Researcher: The target is a peptidoglycan N-acetylglucosamine deacetylase from Nocardiopsis: MHRAAVGGVLATTGLLSLTTLPAAAETERTTPDCDNVKCVALTFDDGPGRYTDELLDILDENDAKATFYLLGSKLDSYTEEVERMVDEDHEVGNHTWDHADLADLSAGEIKEDLDRTDKAIKDVTGQMPTTMRPPYGSLSDTARETIDKPMLLWDVDTLDWQHRDPETTVDIAAEETDEGSVLLFHDIHETTVDAIPDVLDTLSEDGYEFVTVDEMMGSEVESGSAYSDARSLD

The starting binder is a nanobody: QVQLQESGGGLVQAGGSLRLSCAASGYSVLYLIVGWYRQAPGKEREFVAAIYTPRLTEYADSVKGRFTISRDNAKNTVYLQMNSLKPEDTAVYYCAAKKSGRDVFDYWGQGTQVTVSS

Co-folded model of the target and the binder:
């Protein structure tokens, strides 16, 4: 039982409830209607890690939801952070056990890797991941035939892992994002997390809402298919 | 499996222009970092240019301002526009690609000859 009961203590409802909206009232998330607002999905690969809590704080401060494609090998070291992801209405997806290039694996090895990672995620979160992201965006014919999940790629690659420059991350996000975009980040880098406040500010000013992959496209994606954005679903 | 096919090489006079094309198959160029390398006779292969996104490109110092790399996603093709060509640009030009996140270029075309006459 990994629910944080302590979070309710910060919510002081009832002393002045008639004169103010309760700032800490627990409200169930109302999923944005992506048919009527411009939705984008921020996605973060390779976590959990040492910057996970800081990123979650940033997202919470901005009422933004995101999707995390997690490595199974890292879950034991950051169990509380992963629980926090689902408790705060983010999505968790499967990014393999230890970042293997699936094009190098047999069908049996792919299935074993993904099943192991799914089990580890479900053990921590109580939820079976509904999507996966292949490391490197790499899919062989064998992988495409074996993987029994929707596969999430991206249409905006920030290249944060390569340039390690927060301003460049913000510039790419600002210039390449369209409605229905899936943006790729790697929150294992401090420079990525440092960029996120400005990414959120800039895209919010352009009218975007930040939703999970499931909220944006989950009812329309199919097992065994790969998707780069929500625009190709039509 | 990524396959790369170069085209557009040939003979051109100094000061002229050529456009090289690199058509990819078996993988979308959206998920590749694509670059151009060149090799003159008797010399080591050298970096020319790479495209990471339409906004993030890299050039060797010797070609900056003269060469432009670009990508056409609909045709799954990367281009190298070469302007103000010089005799020292004479080389076999190779298209190379790597999957995003990899350190080295694993996929190579067979090359196309560019000859710049004085």
């Amino acid at each position: 039982m990994h629910r944080a009961a302590v979070g309710g203590v910060l919510a002081t409802t009832g002393l002045l409830s008639l004169t103010t909206l309760p700032a800490a009232a627990e409200t169930e998330r109302t999923t944005p209607d992506c048919d009527n607002v411009k939705c984008v999905a921020l996605t973060f690969d390779d976590g959990p890690g040492r910057y996970t809590d800081e990123l979650l704080d940033i997202l919470d401060e901005n009422d933004a939801k995101a999707t995390f494609y997690l490595l199974g090998s890292k879950l034991d070291s950051y169990t509380e952070e992963v629980e926090r992801m689902v408790d705060e209405d983010h999505e968790v997806g499967n990014h393999t056990w230890d970042h293997a290039d699936l094009a190098d694996l047999s069908a049996g090895e792919i299935k074993e890797d993904l099943d192991r990672t799914d089990k580890a995620i479900k053990d921590v979160t109580g939820q079976m991941p509904t999507t996966m992201r292949p490391p490197y965006g790499s899919l062989s014919d064998t992988a495409r035939e074996t993987i029994d999940k929707p596969m999430l790629l991206w249409d905006v690659d920030t290249l944060d892992w390569q340039h390690r420059d927060p301003e460049t991350t913000v510039d790419i996000a600002a210039e390449e994002t369209d409605e229905g975009s899936v943006l790729l980040f790697h929150d294992i880098h401090e420079t990525t997390v440092d960029a996120i406040p400005d990414v959120l500010d800039t895209l919010s000013e352009d009218g975007y809402e930040f939703v999970t992959v499931d909220e944006m496209m989950g009812s329309e994606v199919e097992s065994g298919s790969a998707y780069s954005d929500a625009r190709s679903l039509d | 499996q990524v396959q790369l096919q170069e085209s557009g090489g040939g003979l051109v006079q100094a000061g002229g222009s050529l456009r090289l094309s690199c058509a990819a198959s078996g993988y979308s160029v959206l998920y590749l970092i694509v670059g151009w390398y060149r090799q003159a006779p008797g010399k080591e292969r050298e970096f020319v240019a790479a495209i990471y996104t339409p906004r993030l490109t890299e050039y060797a110092d010797s070609v900056k301002g003269r060469f432009t790399i670009s990508r056409d996603n609909a045709k799954n093709t990367v281009y190298l526009q070469m302007n103000s060509l010089k005799p020292e640009d004479t080389a076999v030009y190779y298209c190379a690609a790597k999957k995003s996140g990899r350190d080295v270029f694993d996929y190579w075309g067979q090359g196309t000859q560019v000859t710049v006459s004085s």

Where does it sit?

Modeller: On a site made largely of loops, where the target's Y136, L153, W154, L159 and W161 offer nonpolar surface among acidic residues such as D101, D157, E175 and E176. Numbering runs sequentially along each chain, with no antibody scheme. All structures and effects here are computed predictions, untested by experiment.

Researcher: With the starting design as the reference, is the G101→I variant, in CDR3, a stronger or weaker binder?

Modeller: Much weaker, by prediction. The binder's G101 only grazes the target's Y136 and W161, and with isoleucine no reliable binding pose emerges. A branched side chain may not fit there, or the loop may need glycine's flexibility.

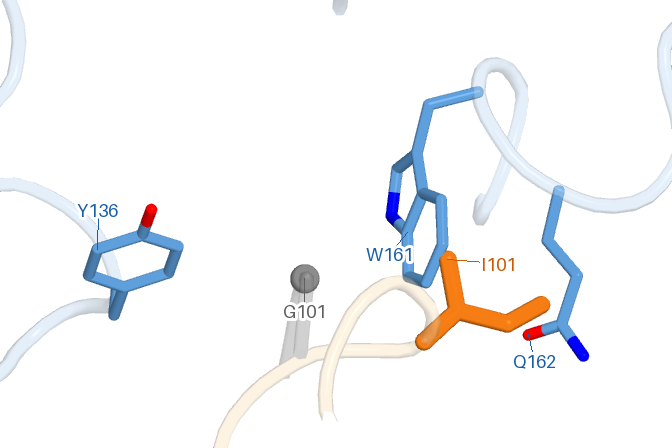
G101→I overlaid on the reference pose near target Y136, W161 and Q162, with the old residue gray, the new one orange and the target's residues blue. Each close-up shows one of several predicted models, with close polar atoms joined by dashes; a bond that most other predictions lack is treated as absent in the text.

Researcher: Briefly, how does R55→Q in CDR2 change binding?

Modeller: It leaves predicted binding about as is, so the reference stands. Arginine rests against the target's E175 and forms a salt bridge with it. Glutamine gives up the bridge but lies against both E175 and E176, suggesting that this charge pair is dispensable.

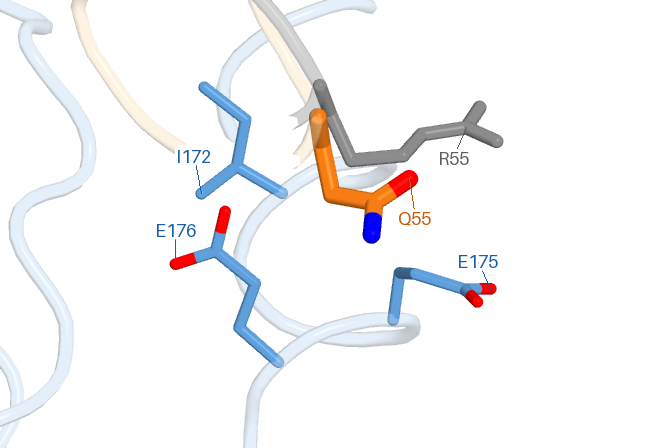
R55→Q beside target I172, E175 and E176.

Researcher: What is the binding consequence of Y27→T in CDR1?

Modeller: None to speak of, as modelled. Tyrosine touches the target's S138 and hydrogen-bonds to the backbone of G137 and S138, whereas threonine makes no lasting contact. Elsewhere, binder R55 gains packing and a backbone hydrogen bond with target E176, while binder Y31 loses its bond to target W154. These shifts may offset one another, and the mutation is not kept.

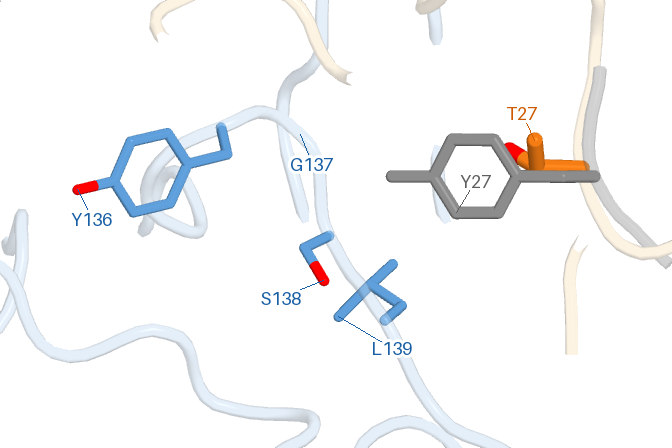
Y27→T beside target Y136, G137, S138 and L139.

Researcher: Does R55→D make a stronger or weaker binder than the reference?

Modeller: Far weaker, in the prediction. Arginine pairs with the target's E175, but the aspartate variant finds no convincing placement. Since neutral glutamine is tolerated, repulsion from E175 and E176 is a likelier cause than the missing salt bridge.

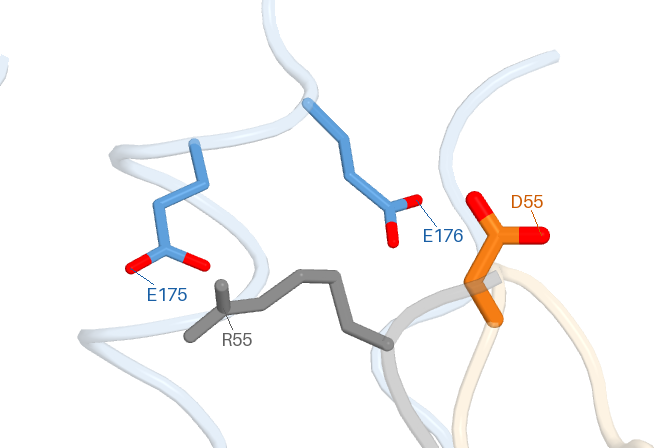
R55→D overlaid on the reference pose near target E175 and E176.

Researcher: What does Y31→K in CDR1 do to binding?

Modeller: It sharply erodes predicted binding. Tyrosine lies against the target's L153 and W154 and hydrogen-bonds to the W154 backbone. With lysine the pose is uncertain, perhaps because burying a charge against those nonpolar residues is costly.

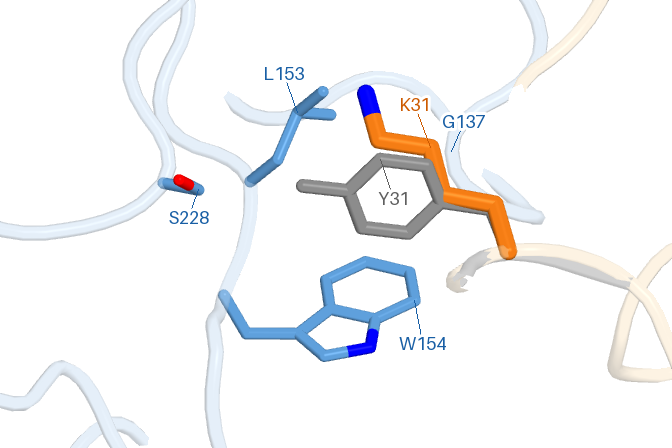
Y31→K overlaid on the reference pose near target L153, W154 and S228.

Researcher: How would you sum up the effect of Y52→D in CDR2?

Modeller: A steep predicted decline. Tyrosine covers the target's L159 and Q162 and hydrogen-bonds to Q162, while the variant has no dependable pose. Short, charged aspartate is probably a poor substitute for a ring against leucine.

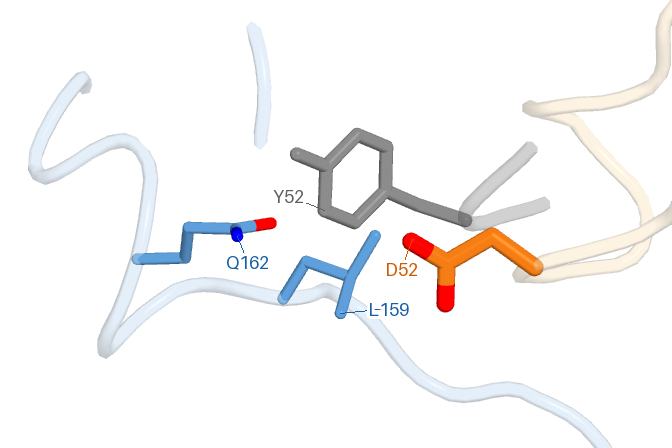
Y52→D beside target L159 and Q162.

Researcher: Is the Y52→E variant stronger or weaker?

Modeller: It is expected to be much weaker. Again, no clear pose replaces tyrosine's contacts with target L159 and Q162. Glutamate's extra reach does not help, which points to the lost ring, the negative charge near target D157, or both.

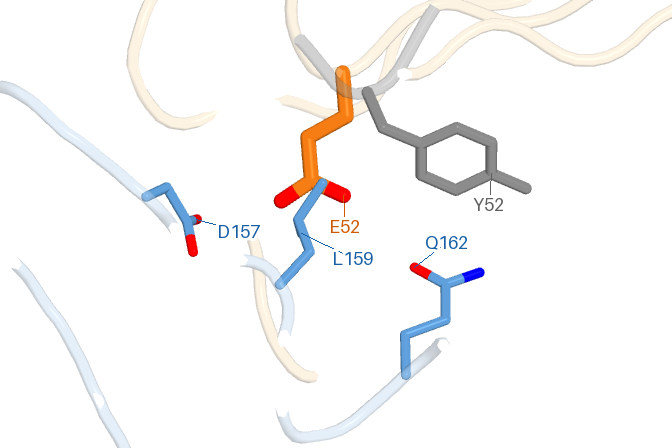
Y52→E overlaid on the reference pose near target D157, L159 and Q162.

Researcher: How does G101→F affect binding?

Modeller: It severely erodes modelled binding. A ring could in principle stack on the target's Y136 or W161, which glycine hardly reaches, yet no trustworthy complex results. As with isoleucine, crowding or a changed loop shape may be responsible.

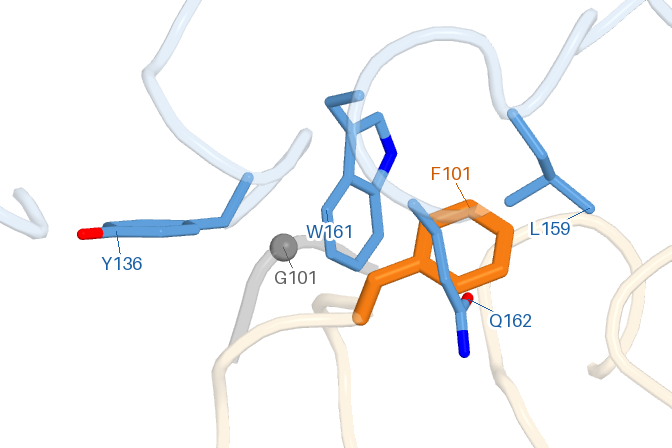
G101→F overlaid on the reference pose near target Y136, L159, W161 and Q162.

Researcher: What follows from Y27→M?

Modeller: Improvement, as predicted, and this variant becomes the reference. Tyrosine's hydrogen bonds to the target's G137 and S138 backbone disappear, and methionine only brushes Y136, G137 and S138. Those contacts do not explain the gain. Threonine brings no benefit, so removing the ring seems insufficient by itself.

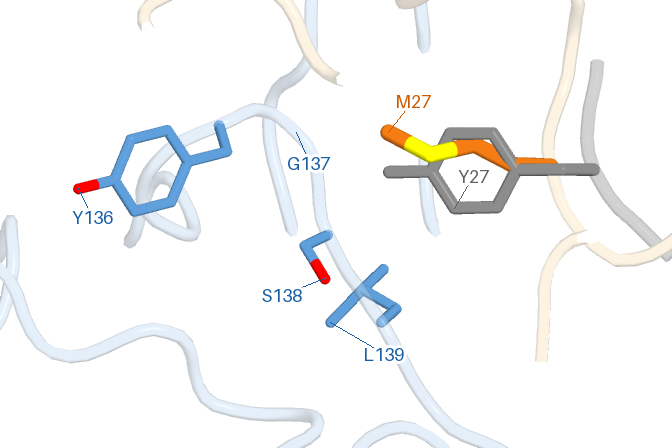
Y27→M beside target Y136, G137, S138 and L139.

Researcher: Is I33→P, in CDR1, stronger or weaker than this new reference?

Modeller: Far weaker, as computed. In the reference, isoleucine lightly touches the target's W161 and Q162, and with proline the binder cannot be placed reliably. Proline restricts the backbone and lacks an amide hydrogen, so it may disturb the nanobody's own structure.

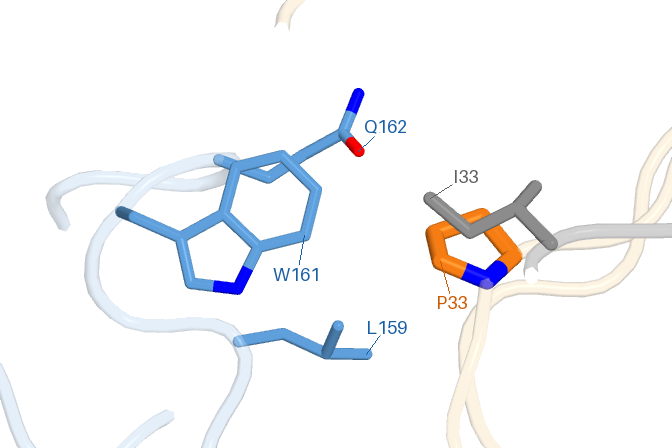
I33→P beside target L159, W161 and Q162.

Researcher: How does G101→L change binding?

Modeller: It greatly erodes predicted binding. Glycine's faint contact with target Y136 and W161 gives way to an unresolved pose. Leucine branches farther from the backbone than isoleucine, so the branch point does not seem to be the issue.

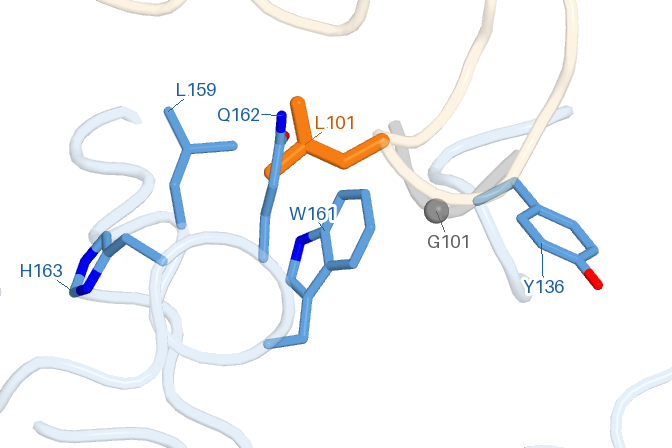
G101→L overlaid on the reference pose near target Y136, L159, W161 and H163.

Researcher: What is your short verdict on Y31→N?

Modeller: A predicted improvement, carried into the reference alongside M27. Like tyrosine, asparagine sits against the target's L153 and W154 and hydrogen-bonds to the W154 backbone. A compact neutral amide can apparently do this job where charged lysine cannot, though the matching contacts leave its advantage over tyrosine unexplained.

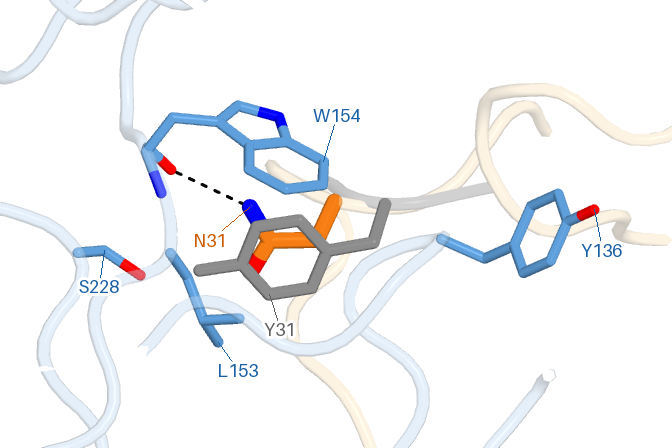
Y31→N beside target Y136, L153, W154 and S228.

Researcher: Is the P54→K variant, in CDR2, a stronger or weaker binder?

Modeller: Much stronger, by prediction, and it becomes the reference. Proline scarcely reaches the target's E176. Lysine lies along D155 and E176, forms salt bridges with D155 and D178, and makes backbone-mediated hydrogen bonds with E176. Matching this acidic cluster plausibly outweighs the like charge of the target's nearby R231.

Other binder residues adjust too. I33 settles against target W161, S100 hydrogen-bonds to that tryptophan, and R55 gains contact with target E176. R55 also loses contacts it has in the preceding reference, namely packing with target D171 and I172 and a salt bridge to D171. The gain may therefore reflect a freer backbone as well as the new charge.

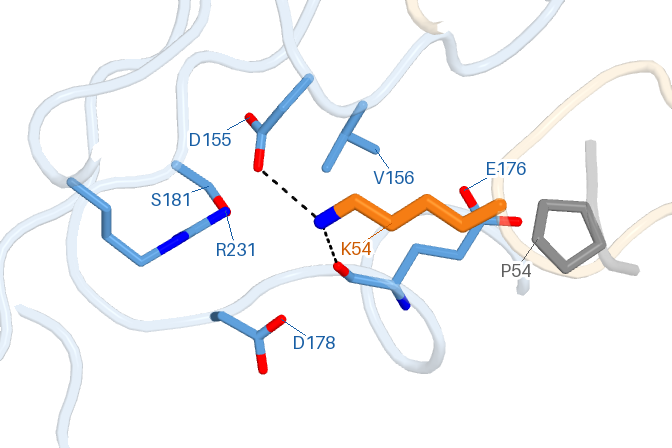
P54→K beside target D155, E176, D178 and R231.

Researcher: What does S100→R in CDR3 do to binding?

Modeller: It heavily erodes computed binding. Serine nestles against the target's W154 and hydrogen-bonds to D157 and W161. The variant adopts a different pose, with arginine forming a salt bridge to target D76 and touching A120 and D123. Arginine is probably too large for serine's niche, even with an acid nearby.

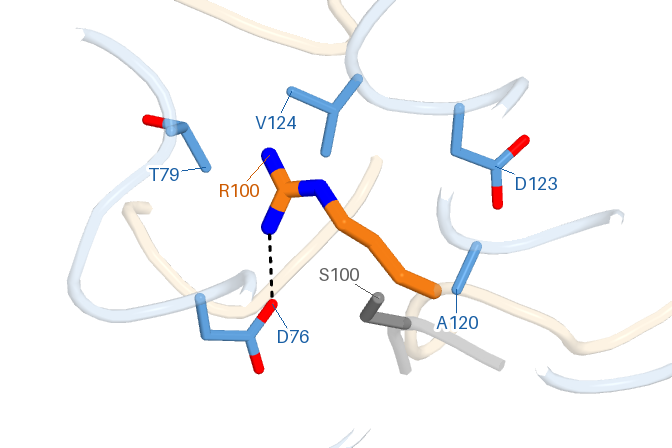
S100→R near target D76, A120 and D123, with the reference binder overlaid on the variant's pose.

Researcher: And the consequence of G101→W, in brief?

Modeller: A large predicted decline. Glycine skims the target's Y136 and W161, whereas tryptophan yields no credible pose. Together with isoleucine, phenylalanine and leucine, this suggests that the position cannot accommodate hydrophobic bulk.

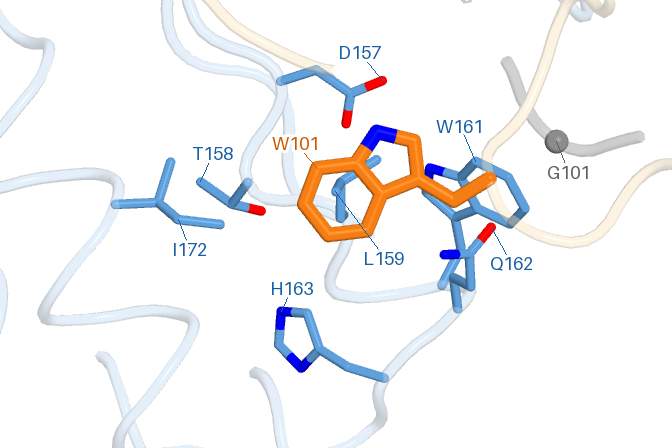
G101→W overlaid on the reference pose near target D157, L159, W161 and Q162.

Researcher: Which design is best overall?

Modeller: The one combining Y27→M, Y31→N and P54→K, predicted to bind far better than the start and with a confidently modelled interface: QVQLQESGGGLVQAGGSLRLSCAASGMSVLNLIVGWYRQAPGKEREFVAAIYTKRLTEYADSVKGRFTISRDNAKNTVYLQMNSLKPEDTAVYYCAAKKSGRDVFDYWGQGTQVTVSS

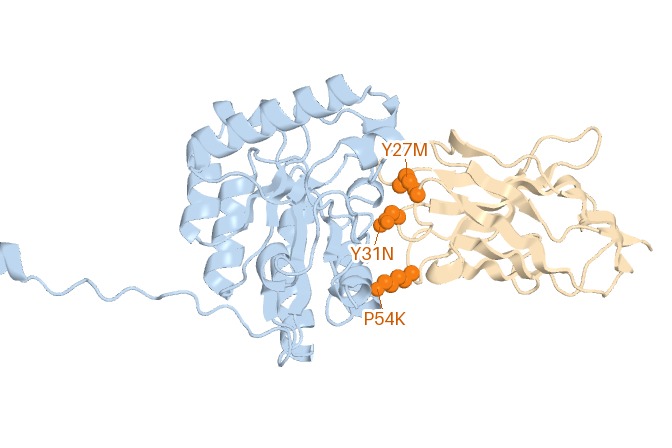
The whole final complex, with the target pale blue, the binder pale orange and the side chains that differ from the start as orange spheres.

Researcher: What does this target want from a binder?

Modeller: In CDR2, the predictions favor lysine at 54, facing the target's D155, E176 and D178, and tyrosine at 52 against target L159. Binder T53 also touches L159 and hydrogen-bonds to E176, while position 55 accepts arginine or glutamine.

In CDR1, they favor methionine at 27 beside target G137 and S138, a neutral hydrogen-bonding residue at 31, preferably asparagine, for the target's W154 backbone, and isoleucine at 33 against target W161.

In CDR3, they favor a small polar serine at 100 and glycine at 101, flanked by K99 and R102, which both form salt bridges with the target's D101.

They argue against giving the binder acidic residues at 52 or 55, lysine at 31, proline at 33, or bulky side chains at 100 or 101.